# Nanobody design against holo-[acyl-carrier-protein] synthase

The target is holo-[acyl-carrier-protein] synthase from *Methylacidiphilum*.

Target sequence: MDIIAVGIDLVENSRIESVLNRFGDRFLKKIYRETELAYCFSMTNPIPHLSARFAAKEAVIKALGSPIAYWKDIEVFSKKNRAPQLFFHGEVLKLSSSRGVSSTYISLSHCRSTSAAVVILTG

Starting nanobody, numbered sequentially along the chain: EVQLVESGGGLVQAGGSLRLSCAASGSISSNSIVGWYRQAPGKQRVVVASIFGGTFRYYSNSVKGRFTISRDNAKNTVYLQMNSLKPEDTAVYYCWLRDWGRGLYWGQGTQVTVSS

The predicted pose of the binder on its target:
């Protein structure tokens, strides 16, 4: 298996907070899938988790060189006590397949101010 | 500073209903997150339900379909309608609020006891 691409992104939690405060539900419906929202809002403070998923989507877009941000085509699947997984849909699935991607790896982390994601695409 | 006051707890038979209320002492943003945690004897506090903005709601799997969270922004009050109650729902229920820029607030809790 060869590394096809690596993506990394950092997101300040306060910027996600500001967008939520300004745009409310419209932001959530544009960016996240229902499975992602269910996980994030199971936490008392969903902000770092929303930020980490936004960073993951950005990292994938960078890694693939996608000219268009198909946010909901990039799904971060999470269960408690399990490592997160990436699932691609729609246009992102098509693009990743055309690049020879067959496996994905993701790691997420956050501190009080910042959330981060790294993605590795292999084929 | 925001103070949260829960009410509506009590003793109820299995299959019954209760409505919890959480009143906030000051105005809260329509885009705040408000929710309910519960803590059963000897257990950790767990999320029950939360509401963000006007329409997005989360429910834990154990209460989905039986509990409904709602808010009345004019009254600065959040409600938890609990139907089809089970003995497993017995716990202290805590209201909580995250208001952007002001932080996270907790109520003192209200006891719900469901007898078989």
């Amino acid at each position: 298996m060869d590394i096809i691409a690596v993506g990394i992104d950092l997101v300040e939690n306060s910027r996600i907070e500001s967008v939520l405060n300004r745009f409310g539900d419209r932001f959530l419906k544009k960016i996240y899938r229902e499975t992602e929202l269910a996980y994030c809002f199971s936490m008392t403070n969903p902000i770092p988790h929303l930020s980490a998923r936004f960073a993951a989507k950005e990292a994938v877009i960078k890694a693939l060189g996608s000219p268009i941000a198909y946010w909901k085509d990039i799904e971060v699947f999470s269960k408690k006590n399990r490592a997160p997984q990436l699932f691609f849909h729609g246009e992102v699935l098509k693009l990743s397949s055309s690049r020879g991607v067959s496996s994905t790896y993701i790691s997420l982390s956050h501190c009080r101010s910042t959330s981060a994601a790294v993605v590795i695409l292999t084929g | 500073e925001v103070q949260l006051v829960e009410s509506g707890g009590g003793l109820v038979q299995a299959g019954g209903s209760l409505r919890l209320s959480c009143a906030a002492s000051g105005s809260i943003s329509s885009n705040s997150i408000v929710g309910w945690y519960r803590q059963a004897p000897g257990k950790q506090r767990v999320v029950v339900a939360s509401i963000f903005g006007g329409t997005f709601r989360y429910y834990s799997n154990s209460v989905k379909g039986r509990f409904t969270i709602s808010r009345d922004n004019a009254k600065n009050t959040v409600y938890l309608q609990m139907n089809s109650l089970k003995p497993e729902d017995t716990a202290v229920y805590y209201c909580w609020l995250r208001d952007w820029g002001r932080g996270l607030y907790w109520g003192q809790g209200t006891q719900v006891t469901v007898s078989s």

All structures and binding effects described here come from computational prediction, not from experiment.

## The CDR3 and CDR2 loops

G101L, in the binder's CDR3, likely disfavors complex formation. Neither the starting design nor this variant is placed reliably on the target, so contacts cannot explain the difference.

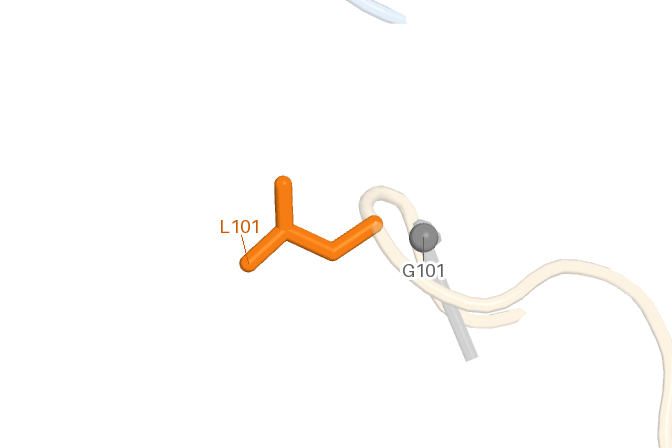
The G101L swap, with the old side chain gray and the new one orange; target residues, blue in these close-ups, are too distant to appear here. Each close-up shows one of several predicted models, with close polar atoms joined by dashes; the text follows the consensus of the predictions, so the two can differ.

On this prediction, F56S in CDR2 would make binding weaker. An aromatic ring gives way to a small polar group, but both placements are again too uncertain to interpret.

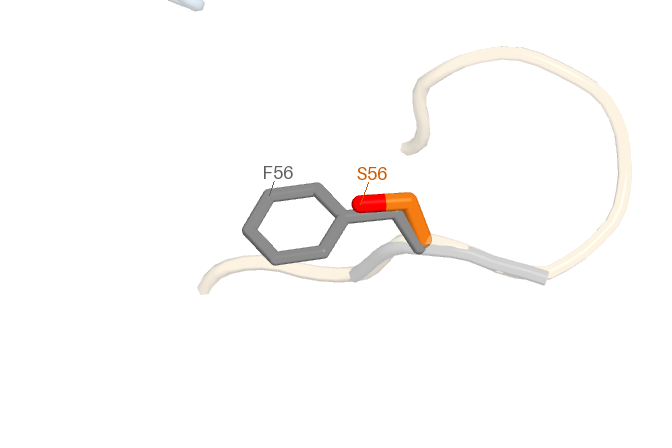
F56S, with the old binder laid onto the new pose and no target residue near enough to draw.

Introduced into the starting design, W100L in CDR3 is predicted to improve binding. The nanobody now adopts a credible pose, with L100 against the target's helical residues E17, L20 and N21. A compact hydrocarbon side chain may fit there more easily than the broad indole. This variant becomes the parent sequence.

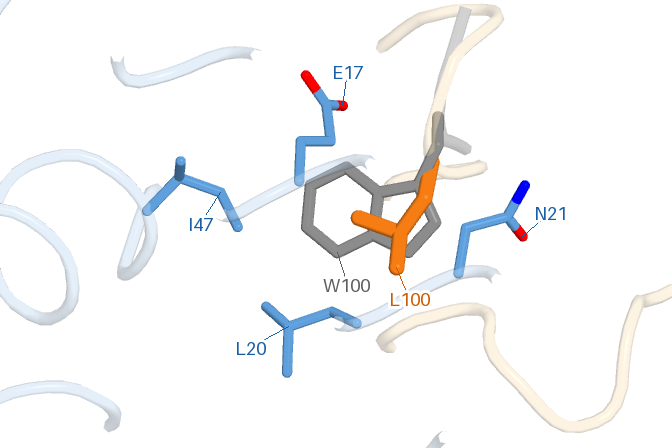
W100L beside target residues E17, L20, N21 and I47.

F52I, in CDR2, likely disfavors complex formation strongly. The parent's F52 lies against target L20, G24, D25 and L28, whereas the isoleucine variant has no dependable pose. G24 lacks a side chain and may leave a surface that a flat ring covers better than a branched chain.

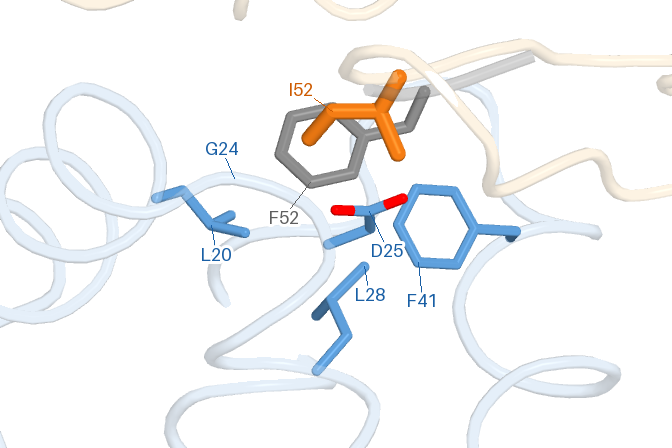
F52I with target residues L20, G24, D25, L28 and F41.

On this prediction, F56I would weaken binding. The binder's F56 rests on target L37 and F41. Isoleucine keeps F41 but trades L37 for the charged D25 and K29, presumably poorer partners for a hydrocarbon. A new hydrogen bond from binder S50 to the target's F41 backbone does not make up the difference.

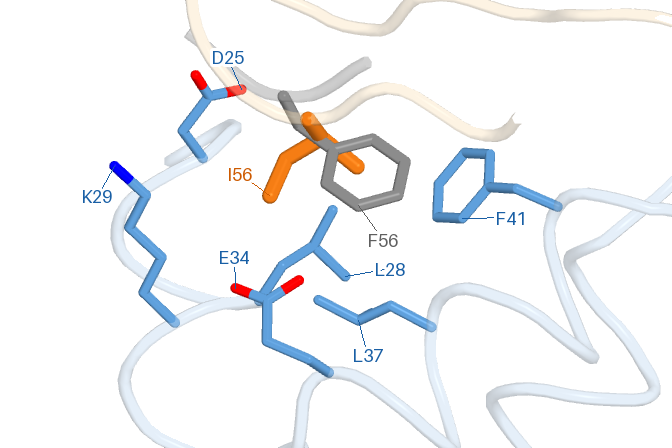
F56I among target residues D25, L28, K29, E34, L37 and F41.

Swapped into the parent sequence, L100H is predicted to impair binding severely. Leucine's packing on target E17, L20 and N21 gives way to an uncertain pose. A polar, rigid imidazole may be a poor neighbor for the target's L20.

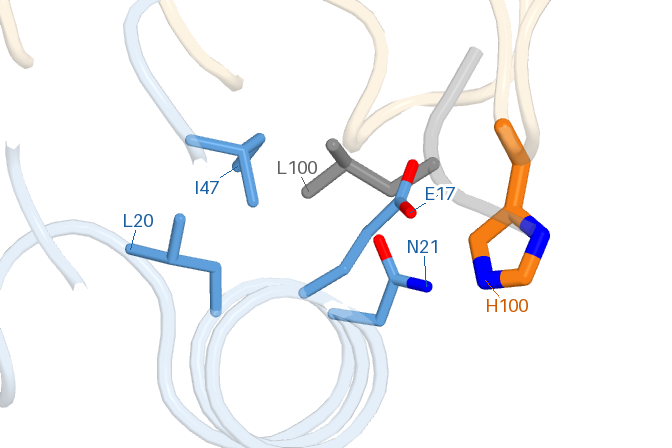
L100H near target residues E17, L20, N21 and I47.

F52R likely disfavors complex formation by a wide margin. Arginine could in principle pair with target D25, but no reliable pose emerges. Placing a charge where the ring covered target L20 and L28 is a plausible cause.

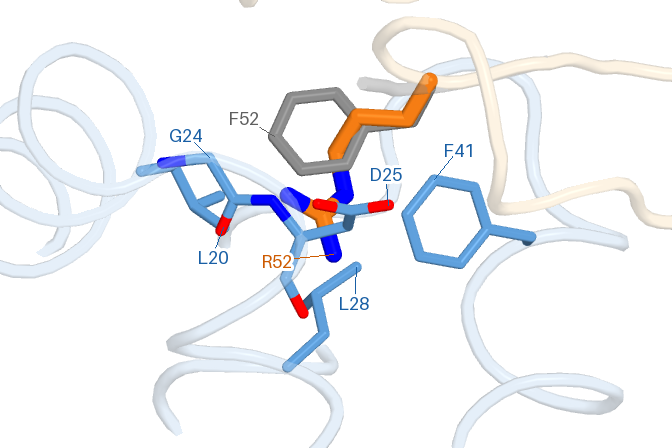
F52R laid onto the parent's pose, with target residues L20, G24, D25, L28 and F41.

## CDR2 and the target surfaces around F41 and D25

On this prediction, Y58S would make binding much weaker. The binder's Y58 spans A38, F41 and S42 along a target helix. Serine is probably too short to cover that stretch, and the model no longer settles on a pose.

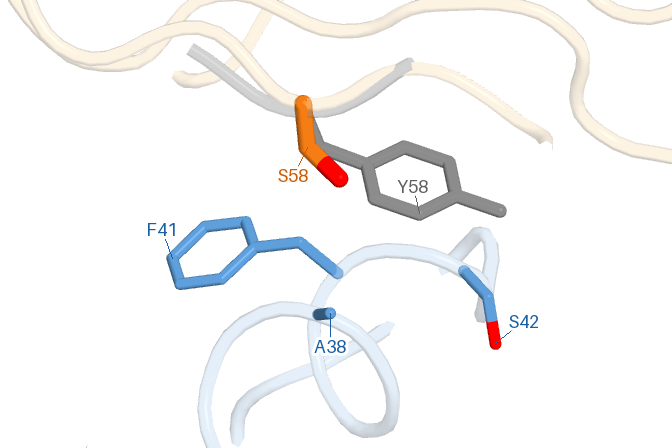
Y58S facing target residues A38, F41 and S42.

In the parent sequence, Y58F is expected to impair binding. Phenylalanine touches the same target residues, A38, F41 and S42, so the contacts do not account for the loss. The hydroxyl appears to contribute, although no hydrogen bond is assigned to it.

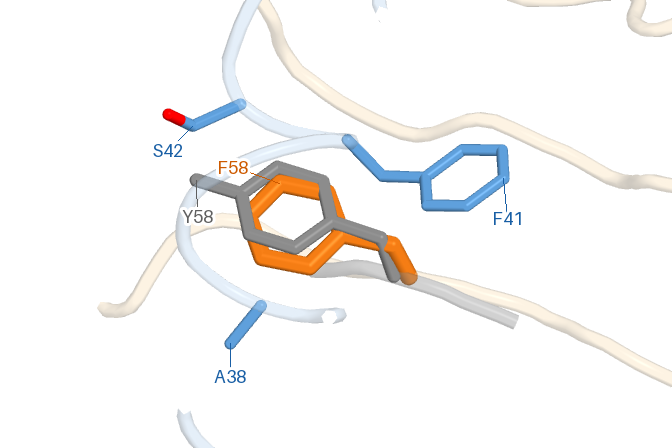
Y58F against target residues A38, F41 and S42.

G53F likely disfavors complex formation markedly. The binder's G53 only grazes target D25, and adding a ring leaves the pose unresolved. There may be no room for it, or the loop may need glycine's backbone freedom.

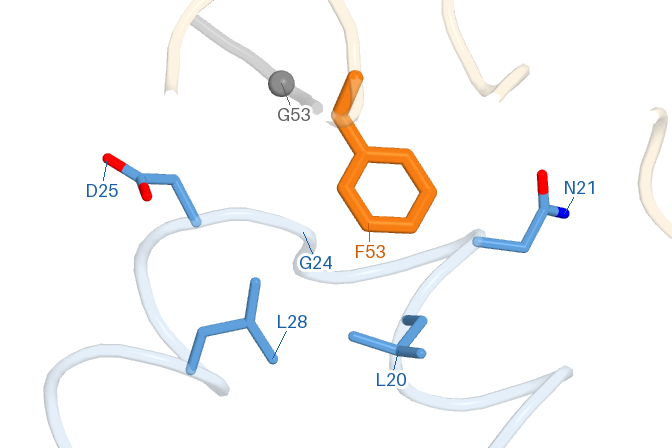
G53F with target residues L20, N21, G24, D25 and L28.

On this prediction, F52T would make binding weaker. Threonine gives up the ring's packing on target L20, G24, D25 and L28, instead hydrogen bonding to D25 and touching F41. These contacts may explain why it costs less than isoleucine or arginine, though it still falls short of phenylalanine.

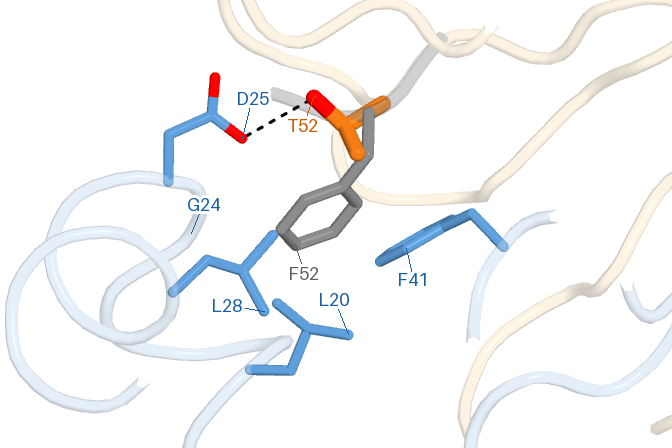
F52T among target residues L20, G24, D25, L28 and F41.

Swapped into the parent sequence, S50M in CDR2 is predicted to reduce binding sharply. The binder's S50 just reaches target F41, and with methionine the placement becomes unreliable. The longer side chain may crowd a narrow gap.

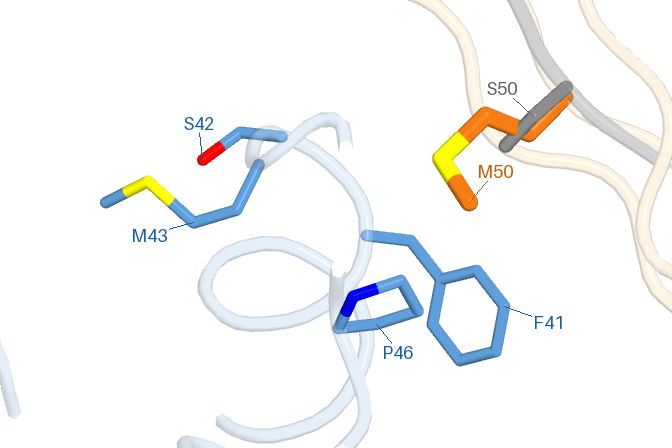
S50M laid onto the parent's pose, with target residues F41, S42, M43 and P46.

Y58A likely disfavors complex formation. Of tyrosine's three target partners, alanine retains only a faint contact with F41, while binder S50 gains a hydrogen bond to that residue's backbone. Lost coverage fits both small replacements at position 58, but it does not explain why alanine fares better than serine.

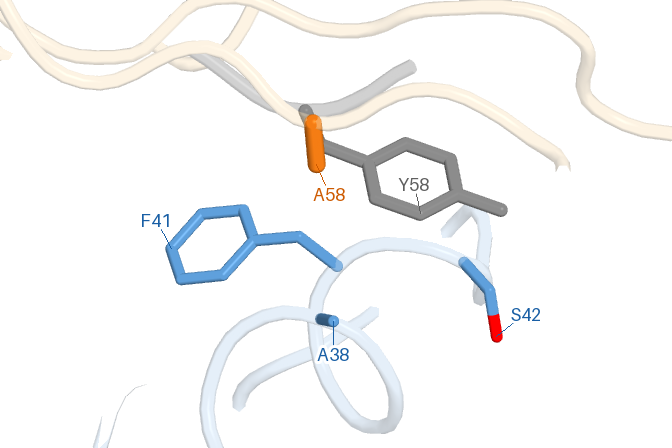
Y58A opposite target residues A38, F41 and S42.

## The loops facing target N45, I47 and L20

On this prediction, R98L in CDR3 would make binding much stronger. Arginine both hydrogen bonds to and packs against N45, in a target loop, and leucine keeps only the packing. Meanwhile, binder L100 leaves target E17 and gains I47. Removing a long, charged side chain may lower the cost of burial and let CDR3 settle onto a more hydrophobic surface. The parent sequence now carries W100L/R98L.

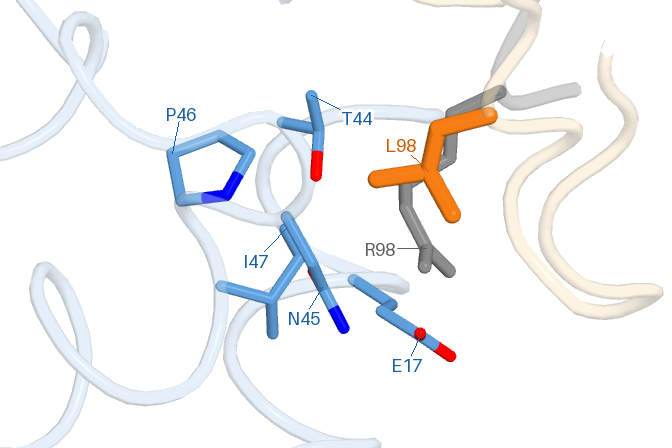
R98L with target residues E17, T44, N45, P46 and I47.

Swapped into this new parent sequence, L100W is predicted to impair binding greatly. Restoring tryptophan replaces leucine's fit against target L20, N21 and I47 with an uncertain pose. Leucine is thus preferred with either residue at position 98, perhaps because this site accommodates rings poorly.

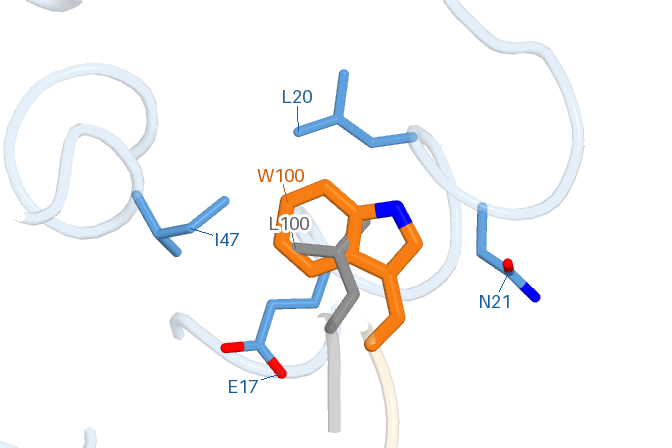
L100W beside target residues E17, L20, N21 and I47.

L98I likely leaves complex formation about the same. Isoleucine contacts target P46 instead of N45. Binder L100 moves from target I47 to E17, the binder's G101 backbone hydrogen bonds to E17, and binder I33 loses target P46. These gains and losses seem to balance, and the parent sequence keeps leucine.

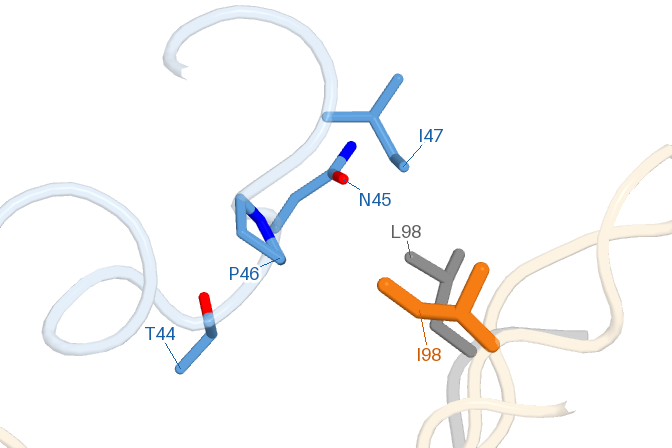
L98I near target residues T44, N45, P46 and I47.

On this prediction, L98Y would make binding weaker. Tyrosine reaches beyond target N45 to pack on E17 and I47 and hydrogen bond to E17, but binder L100 loses I47. The larger residue may displace its neighbor. Since L98I loses that same contact without penalty, tyrosine's bulk or polarity probably matters too.

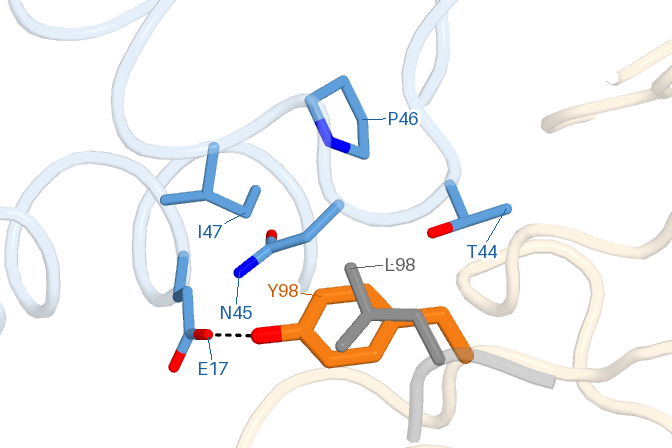
L98Y among target residues E17, T44, N45, P46 and I47.

Back in CDR2, the F52D swap is predicted to impair the parent's binding severely, and it yields no trustworthy pose. Aspartate removes the ring from target L20, G24 and L28 and would put a negative charge near target D25, a likely source of repulsion.

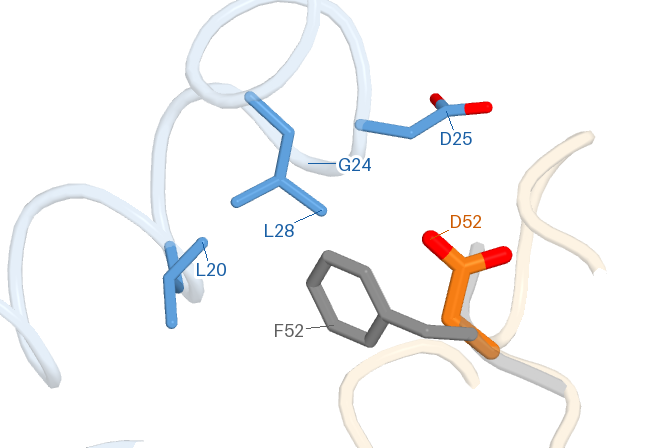
F52D laid onto the parent's pose, with target residues L20, G24, D25 and L28.

## The interface as a whole

The best design carries W100L/R98L. It is predicted to bind far better than the starting nanobody, and its interface is modelled with moderate confidence.

Final sequence: EVQLVESGGGLVQAGGSLRLSCAASGSISSNSIVGWYRQAPGKQRVVVASIFGGTFRYYSNSVKGRFTISRDNAKNTVYLQMNSLKPEDTAVYYCWLLDLGRGLYWGQGTQVTVSS

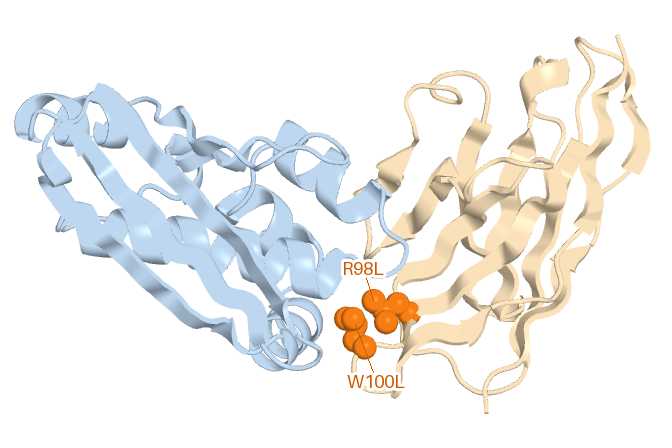
The final complex, with the target pale blue, the binder pale orange and the side chains that differ from the start shown as orange spheres.

The predictions favor three aromatic residues in the binder's CDR2. F52 covers target L20, G24, D25 and L28; F56 lies against D25, L28, L37 and F41; and Y58 spans A38, F41 and S42. Every replacement tried at these positions lowers predicted binding, even the removal of Y58's hydroxyl. Nearby, the small S50 and G53 are preferred to the bulky alternatives tested.

Several untested binder positions complete the modelled interface. N31 hydrogen bonds to the target's N21 backbone, and T55 to target D25 and K29. I33 packs against target F41 and P46, framework V47 against S42, M43 and T44, and W96 against T44.

In CDR3, the predictions favor medium-sized aliphatic side chains: leucine or isoleucine at position 98, beside target N45 and P46, and leucine at position 100, against target L20, N21 and I47. They argue against arginine or tyrosine at 98, tryptophan or histidine at 100, and either charge at 52. Overall, this target appears to reward well-fitted nonpolar packing, and an extra hydrogen bond is not predicted to repay its loss.